The nanobody in this study covers a patch of beta strands and neighboring loops on a DUF3892 domain-containing protein from the Bacteroidota/Chlorobiota group. The patch mixes charged side chains with a histidine and an isoleucine, offering both salt bridges and surfaces to pack against.

Target sequence: MAEYRISGVWKNSDGVITAYAFHTVTGPNKLTRAQKKTKAEAIATVELKGNHTITWLWNYKTSRFELGEKVTVVGTGNNKYLRSNPDNQLTDNLGHLINFDWIAP

Starting nanobody: EVQLVESGGGVVQPGGSLRLSCVASRISVSTIYLAWYRQTPGNQRDWLATIDRRGEKDYADSVKGRFTVSRDNAKNTVYLQMNSLRPEDTALYYCRDLYRDYWGQGTLVTVSS

Numbering runs sequentially along each chain, without an antibody numbering scheme. All structures and binding changes here come from computation, not experiment.

At the start, binder Tyr33 and Tyr99 lie against target Ile54, while binder Trp47, Thr50 and Leu98 gather around target His52. Salt bridges join the nanobody to target Glu3, Lys49, Glu69 and Lys70. Every substitution is in the binder, and each variant is built on and compared with the incumbent, the best design so far.

## Variant 1: CDR2 and CDR3

Asp52Ser, Leu98Ile and Tyr99His together rank lower than the starting design. No reliable binding arrangement emerges, so only the old contacts offer clues. Serine cannot replace Asp52's salt bridge to target Lys70, and histidine may not reach target Glu69 as Tyr99 does.

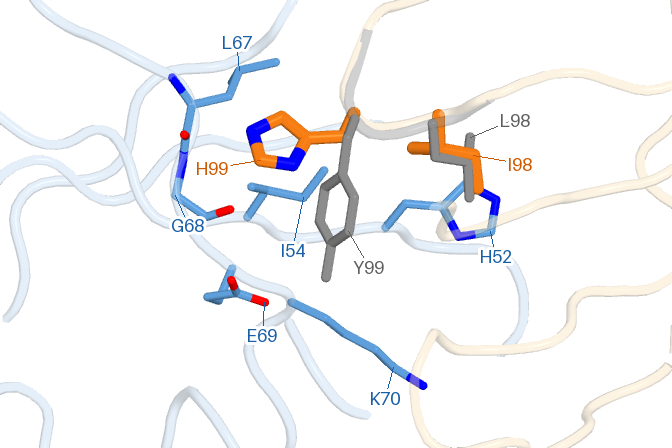
Tyr99His and Leu98Ile overlaid on the earlier complex near target His52, Ile54 and Glu69, with old side chains gray, new ones orange and target residues blue. Only one of the repeated predictions is pictured each time, with dashes for its possible hydrogen bonds; the text counts only contacts that most of the models share.

## Variant 2: CDR1 and CDR3

Ile32Leu, Tyr33Leu and Leu98Phe are predicted to weaken binding, and the complex is too uncertain to read. Leucine at 33 removes a ring that rests on target Ile54 and Lys70, one plausible cost.

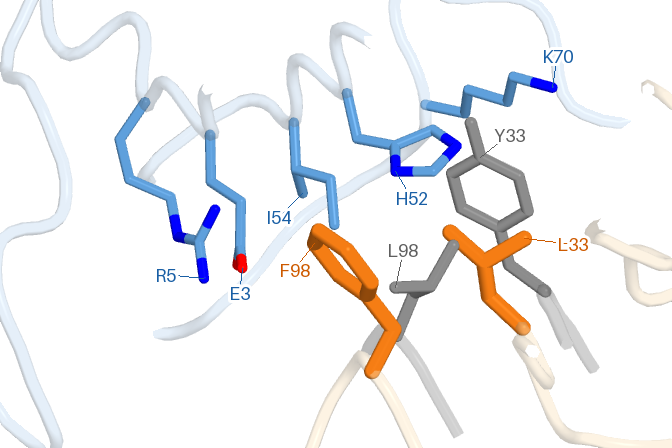
Leu98Phe and Tyr33Leu near target His52, Ile54 and Lys70.

## Variant 3: positions 56 and 98

With Glu56Asp and Leu98Phe, predicted binding is about unchanged. Phenylalanine takes over leucine's contact with target His52. The shorter Asp56 gives up a salt bridge to target Lys70, and binder Tyr99 loses its hydrogen bond to that lysine's backbone. The starting design remains the incumbent.

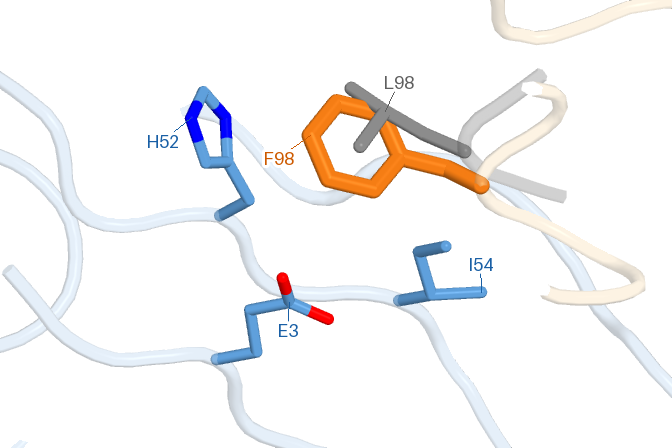
Leu98Phe beside target Glu3, His52 and Ile54.

## Variant 4: along CDR2

The combination of Arg53Tyr, Asp58Glu and Tyr59Trp is computed to be unfavorable. Its placement on the target is unresolved, but tyrosine lacks the positive charge that pairs Arg53 with target Glu69, which may contribute.

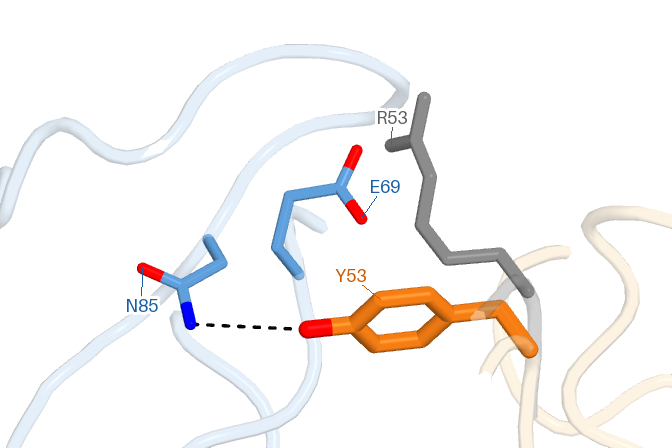
Arg53Tyr near target Glu69 and Asn85.

## Variant 5: CDR1 and CDR3

Ser28Ala, Tyr33Trp and Tyr99Asn are predicted to strengthen binding. Tryptophan's broader ring keeps the contacts with target Ile54 and Lys70 and adds target His52, from which binder Leu98 withdraws. Asn99 trades tyrosine's contacts for a hydrogen bond to the backbone of target Gly68, and position 28 stays off the interface.

A larger ring at 33 may suit a smaller neighbor at 99, though the effects cannot be separated. All three substitutions carry forward.

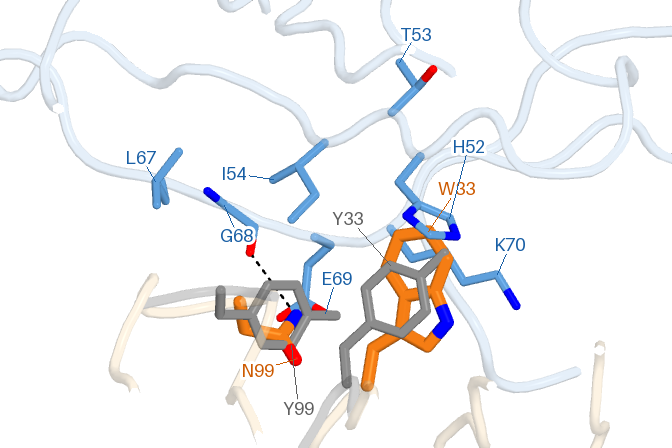
Tyr99Asn and Tyr33Trp among target His52, Ile54, Gly68 and Lys70.

## Variant 6: CDR2 and CDR3

Asp52Asn, Asn99Tyr and Asp101Gly rank far below the new incumbent, with no dependable model of the complex. Asparagine resembles Asp52 in shape but has no charge to offer target Lys70. Tyrosine also removes the amide at 99 that bonds to target Gly68.

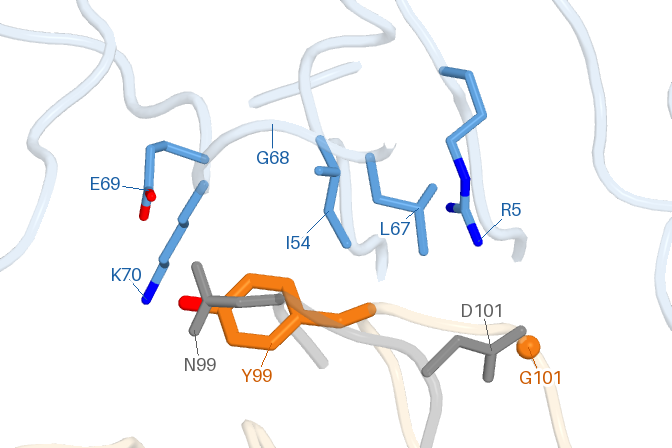
Asn99Tyr and Asp101Gly near target Arg5, Leu67 and Gly68.

## Variant 7: CDR1 and CDR2

Predicted binding is much weaker with Trp33Phe, Asp52Ser and Arg53Gln. The new contacts cannot be trusted, but the chemistry suggests why: the ring over target His52 and Ile54 shrinks, while the charges facing target Lys70 and Glu69 disappear.

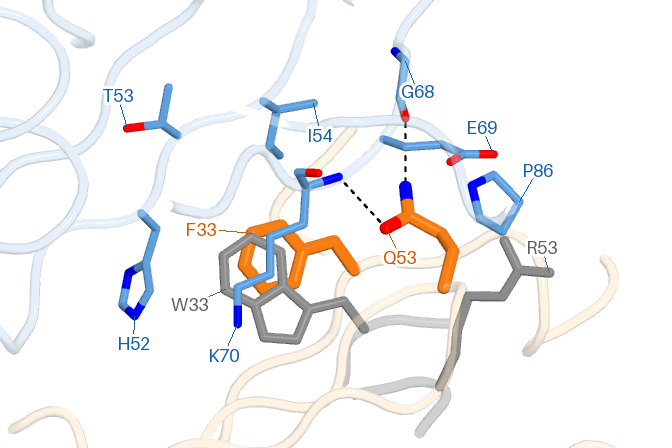
Trp33Phe and Arg53Gln near target His52, Ile54, Glu69 and Lys70.

## Variant 8: positions 53 and 98

The variant carrying Arg53Lys and Leu98Phe is predicted to bind far more tightly. Lysine preserves the salt bridge to target Glu69 while dropping arginine's contact with target Pro86. Phe98 settles against target His52, which leucine only grazes in the incumbent, although binder Trp33 loses contact with target Ile54.

Leu98Phe brought no net gain in variant 3, so the improvement may reflect lysine, the new neighbors at 33 and 99, or both. This pair joins the incumbent.

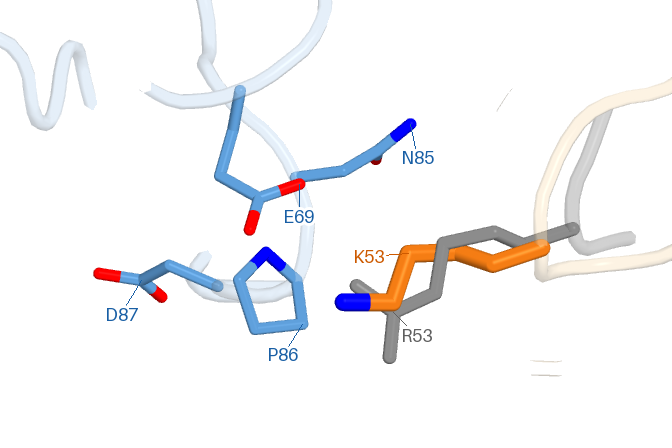
Arg53Lys beside target Glu69, Asn85, Pro86 and Asp87.

## Variant 9: along CDR2

Arg54Gln, Asp58Gln and Tyr59Met are expected to hurt. Position 54 shifts from target Asn88 to Pro86, and position 58 loses a faint contact with target Lys49. Met59 keeps the backbone hydrogen bond with that lysine. These small changes do not clearly explain the result.

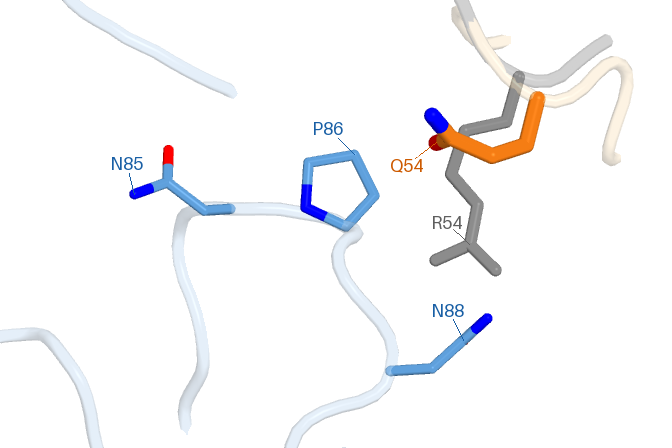
Arg54Gln near target Asn85, Pro86 and Asn88.

## Variant 10: positions 52 and 96

Asp52Glu with Arg96Tyr is computed to be strongly unfavorable, and no convincing complex forms. Tyrosine cannot reproduce Arg96's salt bridge to target Glu3. Glutamate keeps the charge at 52, but its extra length may fit poorly against target Lys70.

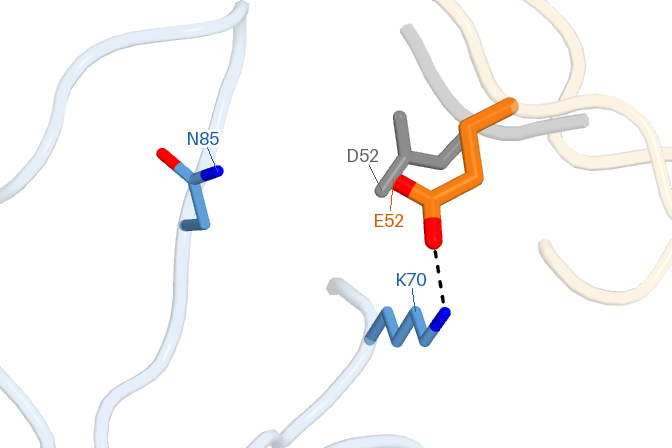
Asp52Glu near target Lys70 and Asn85.

## Variant 11: CDR2 and CDR3

Glu56Asp, Asp58Tyr and Arg96His rank much lower, leaving the binding geometry in doubt. In the incumbent, positions 56 and 58 contribute little direct contact. Suspicion therefore falls on position 96, where a shorter, mostly neutral histidine is a poor partner for target Glu3.

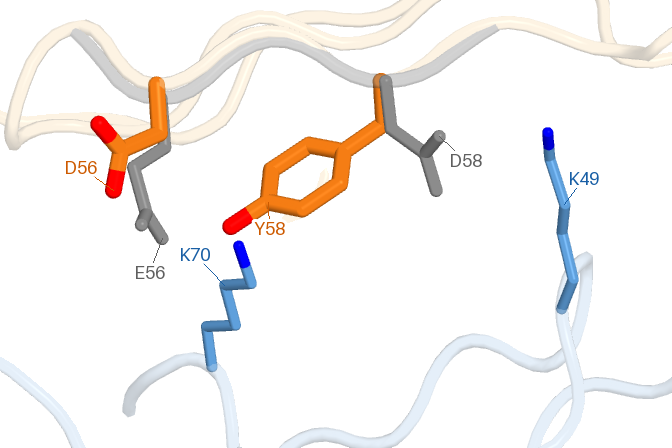
Asp58Tyr and Glu56Asp overlaid on the earlier complex near target Lys49 and Lys70.

## Variant 12: all three CDRs

This variant combines Ala28Thr, Arg54Tyr and Asn99Tyr and is predicted to bind more weakly. Tyr54 moves onto target Pro86, while Tyr99 contacts target Ile54 and hydrogen-bonds to target Glu69 and the Lys70 backbone.

Elsewhere, some packing is gained, but binder Tyr37 loses its hydrogen bond to target Glu3, binder Thr50 leaves target His52, and binder Tyr59 loses its bond with target Lys49. Local gains may come at the expense of the wider fit.

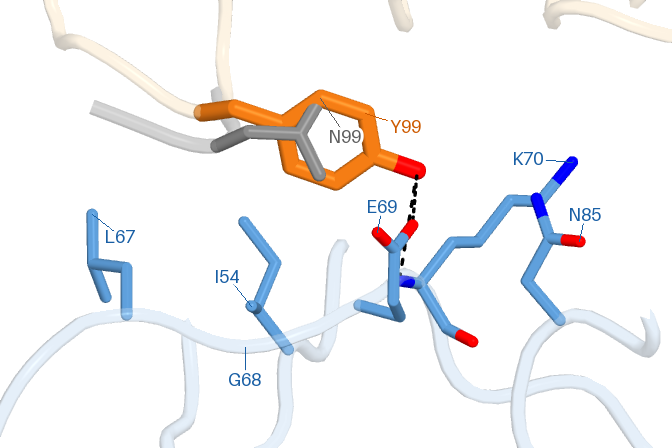
Asn99Tyr beside target Ile54, Gly68, Glu69 and Lys70.

## Variant 13: positions 33, 50 and 98

Trp33Val, Thr50Asn and Phe98Tyr are expected to hurt considerably, and the nanobody finds no well-defined position. All three original residues touch target His52. Removing one ring and making the other two side chains more polar probably disrupts that cluster.

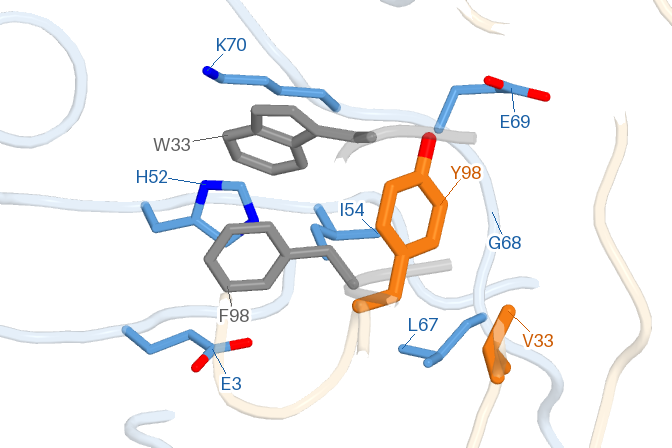
Phe98Tyr and Trp33Val around target Glu3, His52 and Ile54.

## Variant 14: CDR1 and CDR2

Ile32Met, Glu56Asp and Lys57Ile rank higher. None of these positions holds a steady contact with the target before or after, so the contacts leave the gain unexplained. An indirect effect on loop shape is possible. This variant becomes the incumbent.

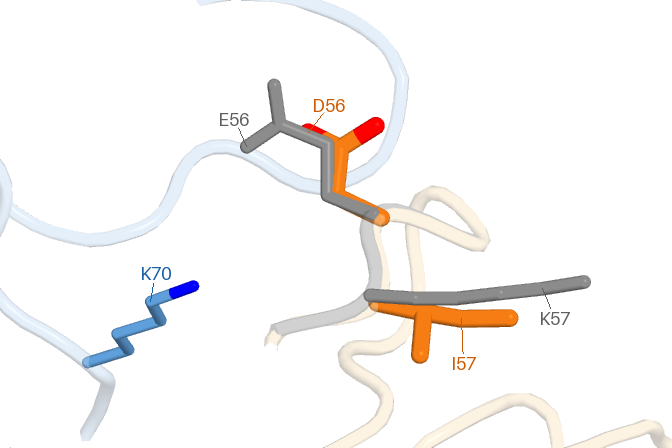
Glu56Asp and Lys57Ile, shown with target Lys70.

## Variant 15: CDR2 and CDR3

Together, Asp52Glu, Arg54Phe and Arg96His are predicted to weaken binding sharply. No trustworthy interface is available to inspect. Arg54 only brushes the target in the incumbent, so disturbed salt bridges to target Lys70 and Glu3 are likelier causes, as in variant 10.

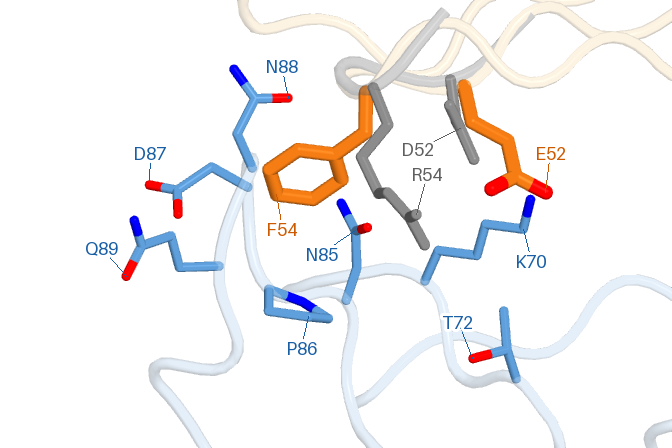
Arg54Phe and Asp52Glu overlaid on the earlier complex near target Lys70, Pro86 and Asn88.

## Variant 16: all three CDRs

Trp33Tyr, Arg54Gly and Arg100Tyr produce a large drop in rank and an ill-defined complex. Both arginines are marginal contacts, whereas Trp33 spans target His52, Thr53, Ile54 and Lys70. Tyrosine served in the starting design but may cover too little here, and glycine could also loosen CDR2.

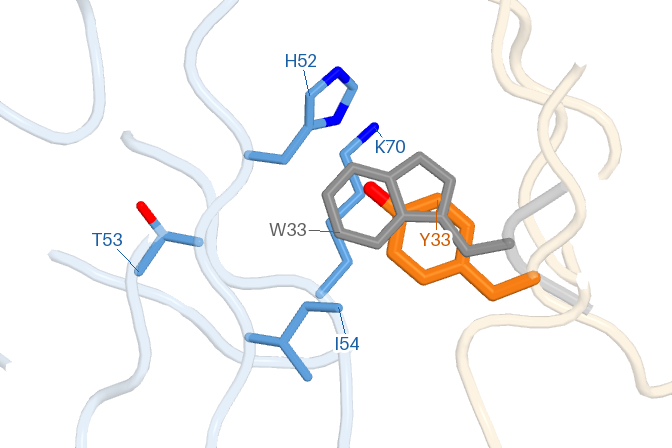
Trp33Tyr near target His52, Thr53, Ile54 and Lys70.

## Variant 17: positions 58 and 99

Asp58Glu and Asn99Tyr are computed to be unfavorable. Glu58 reaches target Lys49, and Tyr99 exchanges the bond to target Gly68 for contacts with target Ile54, Glu69 and Lys70. However, binder Trp33 loses target Thr53, and binder Arg96 approaches the like-charged target Arg5. Tyrosine may be displacing its neighbors enough to outweigh its own contacts.

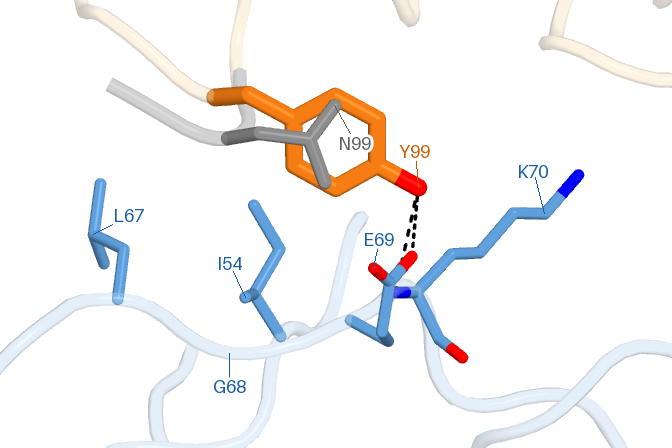
Asn99Tyr among target Ile54, Leu67, Gly68, Glu69 and Lys70.

## Variant 18: all three CDRs

With Ala28Thr, Lys53Ser and Asn99Tyr, the nanobody is predicted to bind far more weakly. Serine loses lysine's salt bridge to target Glu69 and its contacts with target Asn85 and Asp87. Tyr99 again lies against target Ile54 and Glu69, while binder Trp33 loses target Thr53. The steeper decline than in the previous variant suggests that Lys53 matters, though it is not tested alone.

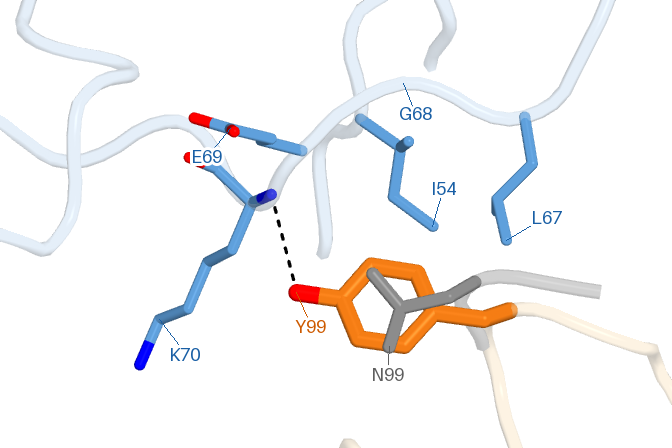
Asn99Tyr near target Ile54, Gly68, Glu69 and Lys70.

## What this target wants

The best design is variant 14, which carries Ser28Ala, Ile32Met, Tyr33Trp, Arg53Lys, Glu56Asp, Lys57Ile, Leu98Phe and Tyr99Asn. It ranks far above the start, with moderate confidence in its predicted interface.

Final nanobody: EVQLVESGGGVVQPGGSLRLSCVASRIAVSTMWLAWYRQTPGNQRDWLATIDKRGDIDYADSVKGRFTVSRDNAKNTVYLQMNSLRPEDTALYYCRDFNRDYWGQGTLVTVSS

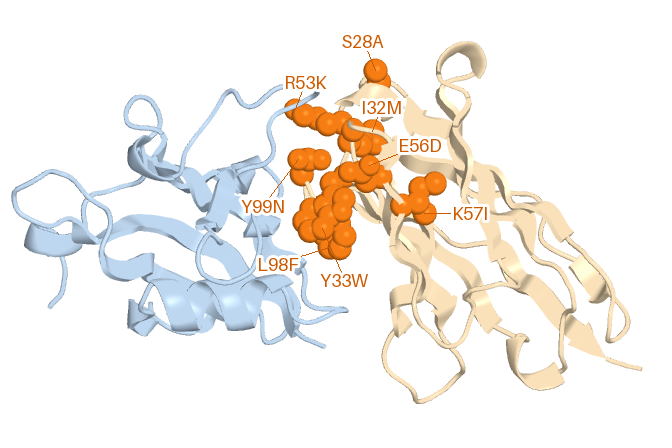
The final complex, with the target pale blue, the binder pale orange and side chains that differ from the start as orange spheres.

The predictions favor an aromatic cluster around target His52. Binder Trp33 covers the strand from target His52 to Ile54 and reaches target Lys70, with binder Trp47, Thr50 and Phe98 completing the packing on the histidine. At binder position 99, they favor a small, polar asparagine bonded to the backbone of target Gly68.

Around that center, they favor complementary charges: binder Asp52 for target Lys70, binder Lys53 for target Glu69, and binder Arg96 for target Glu3. Binder Tyr37, Tyr59 and Asp61, which stay as they began, add polar contacts with target Glu3 and Lys49.

The changes to avoid are shrinking Trp33, restoring tyrosine at 99 beside it, neutralizing the charges at 52, 53 or 96, and possibly lengthening Asp52. Each appears only in variants that rank lower, but always alongside other substitutions, so these are patterns in the predictions and not isolated effects.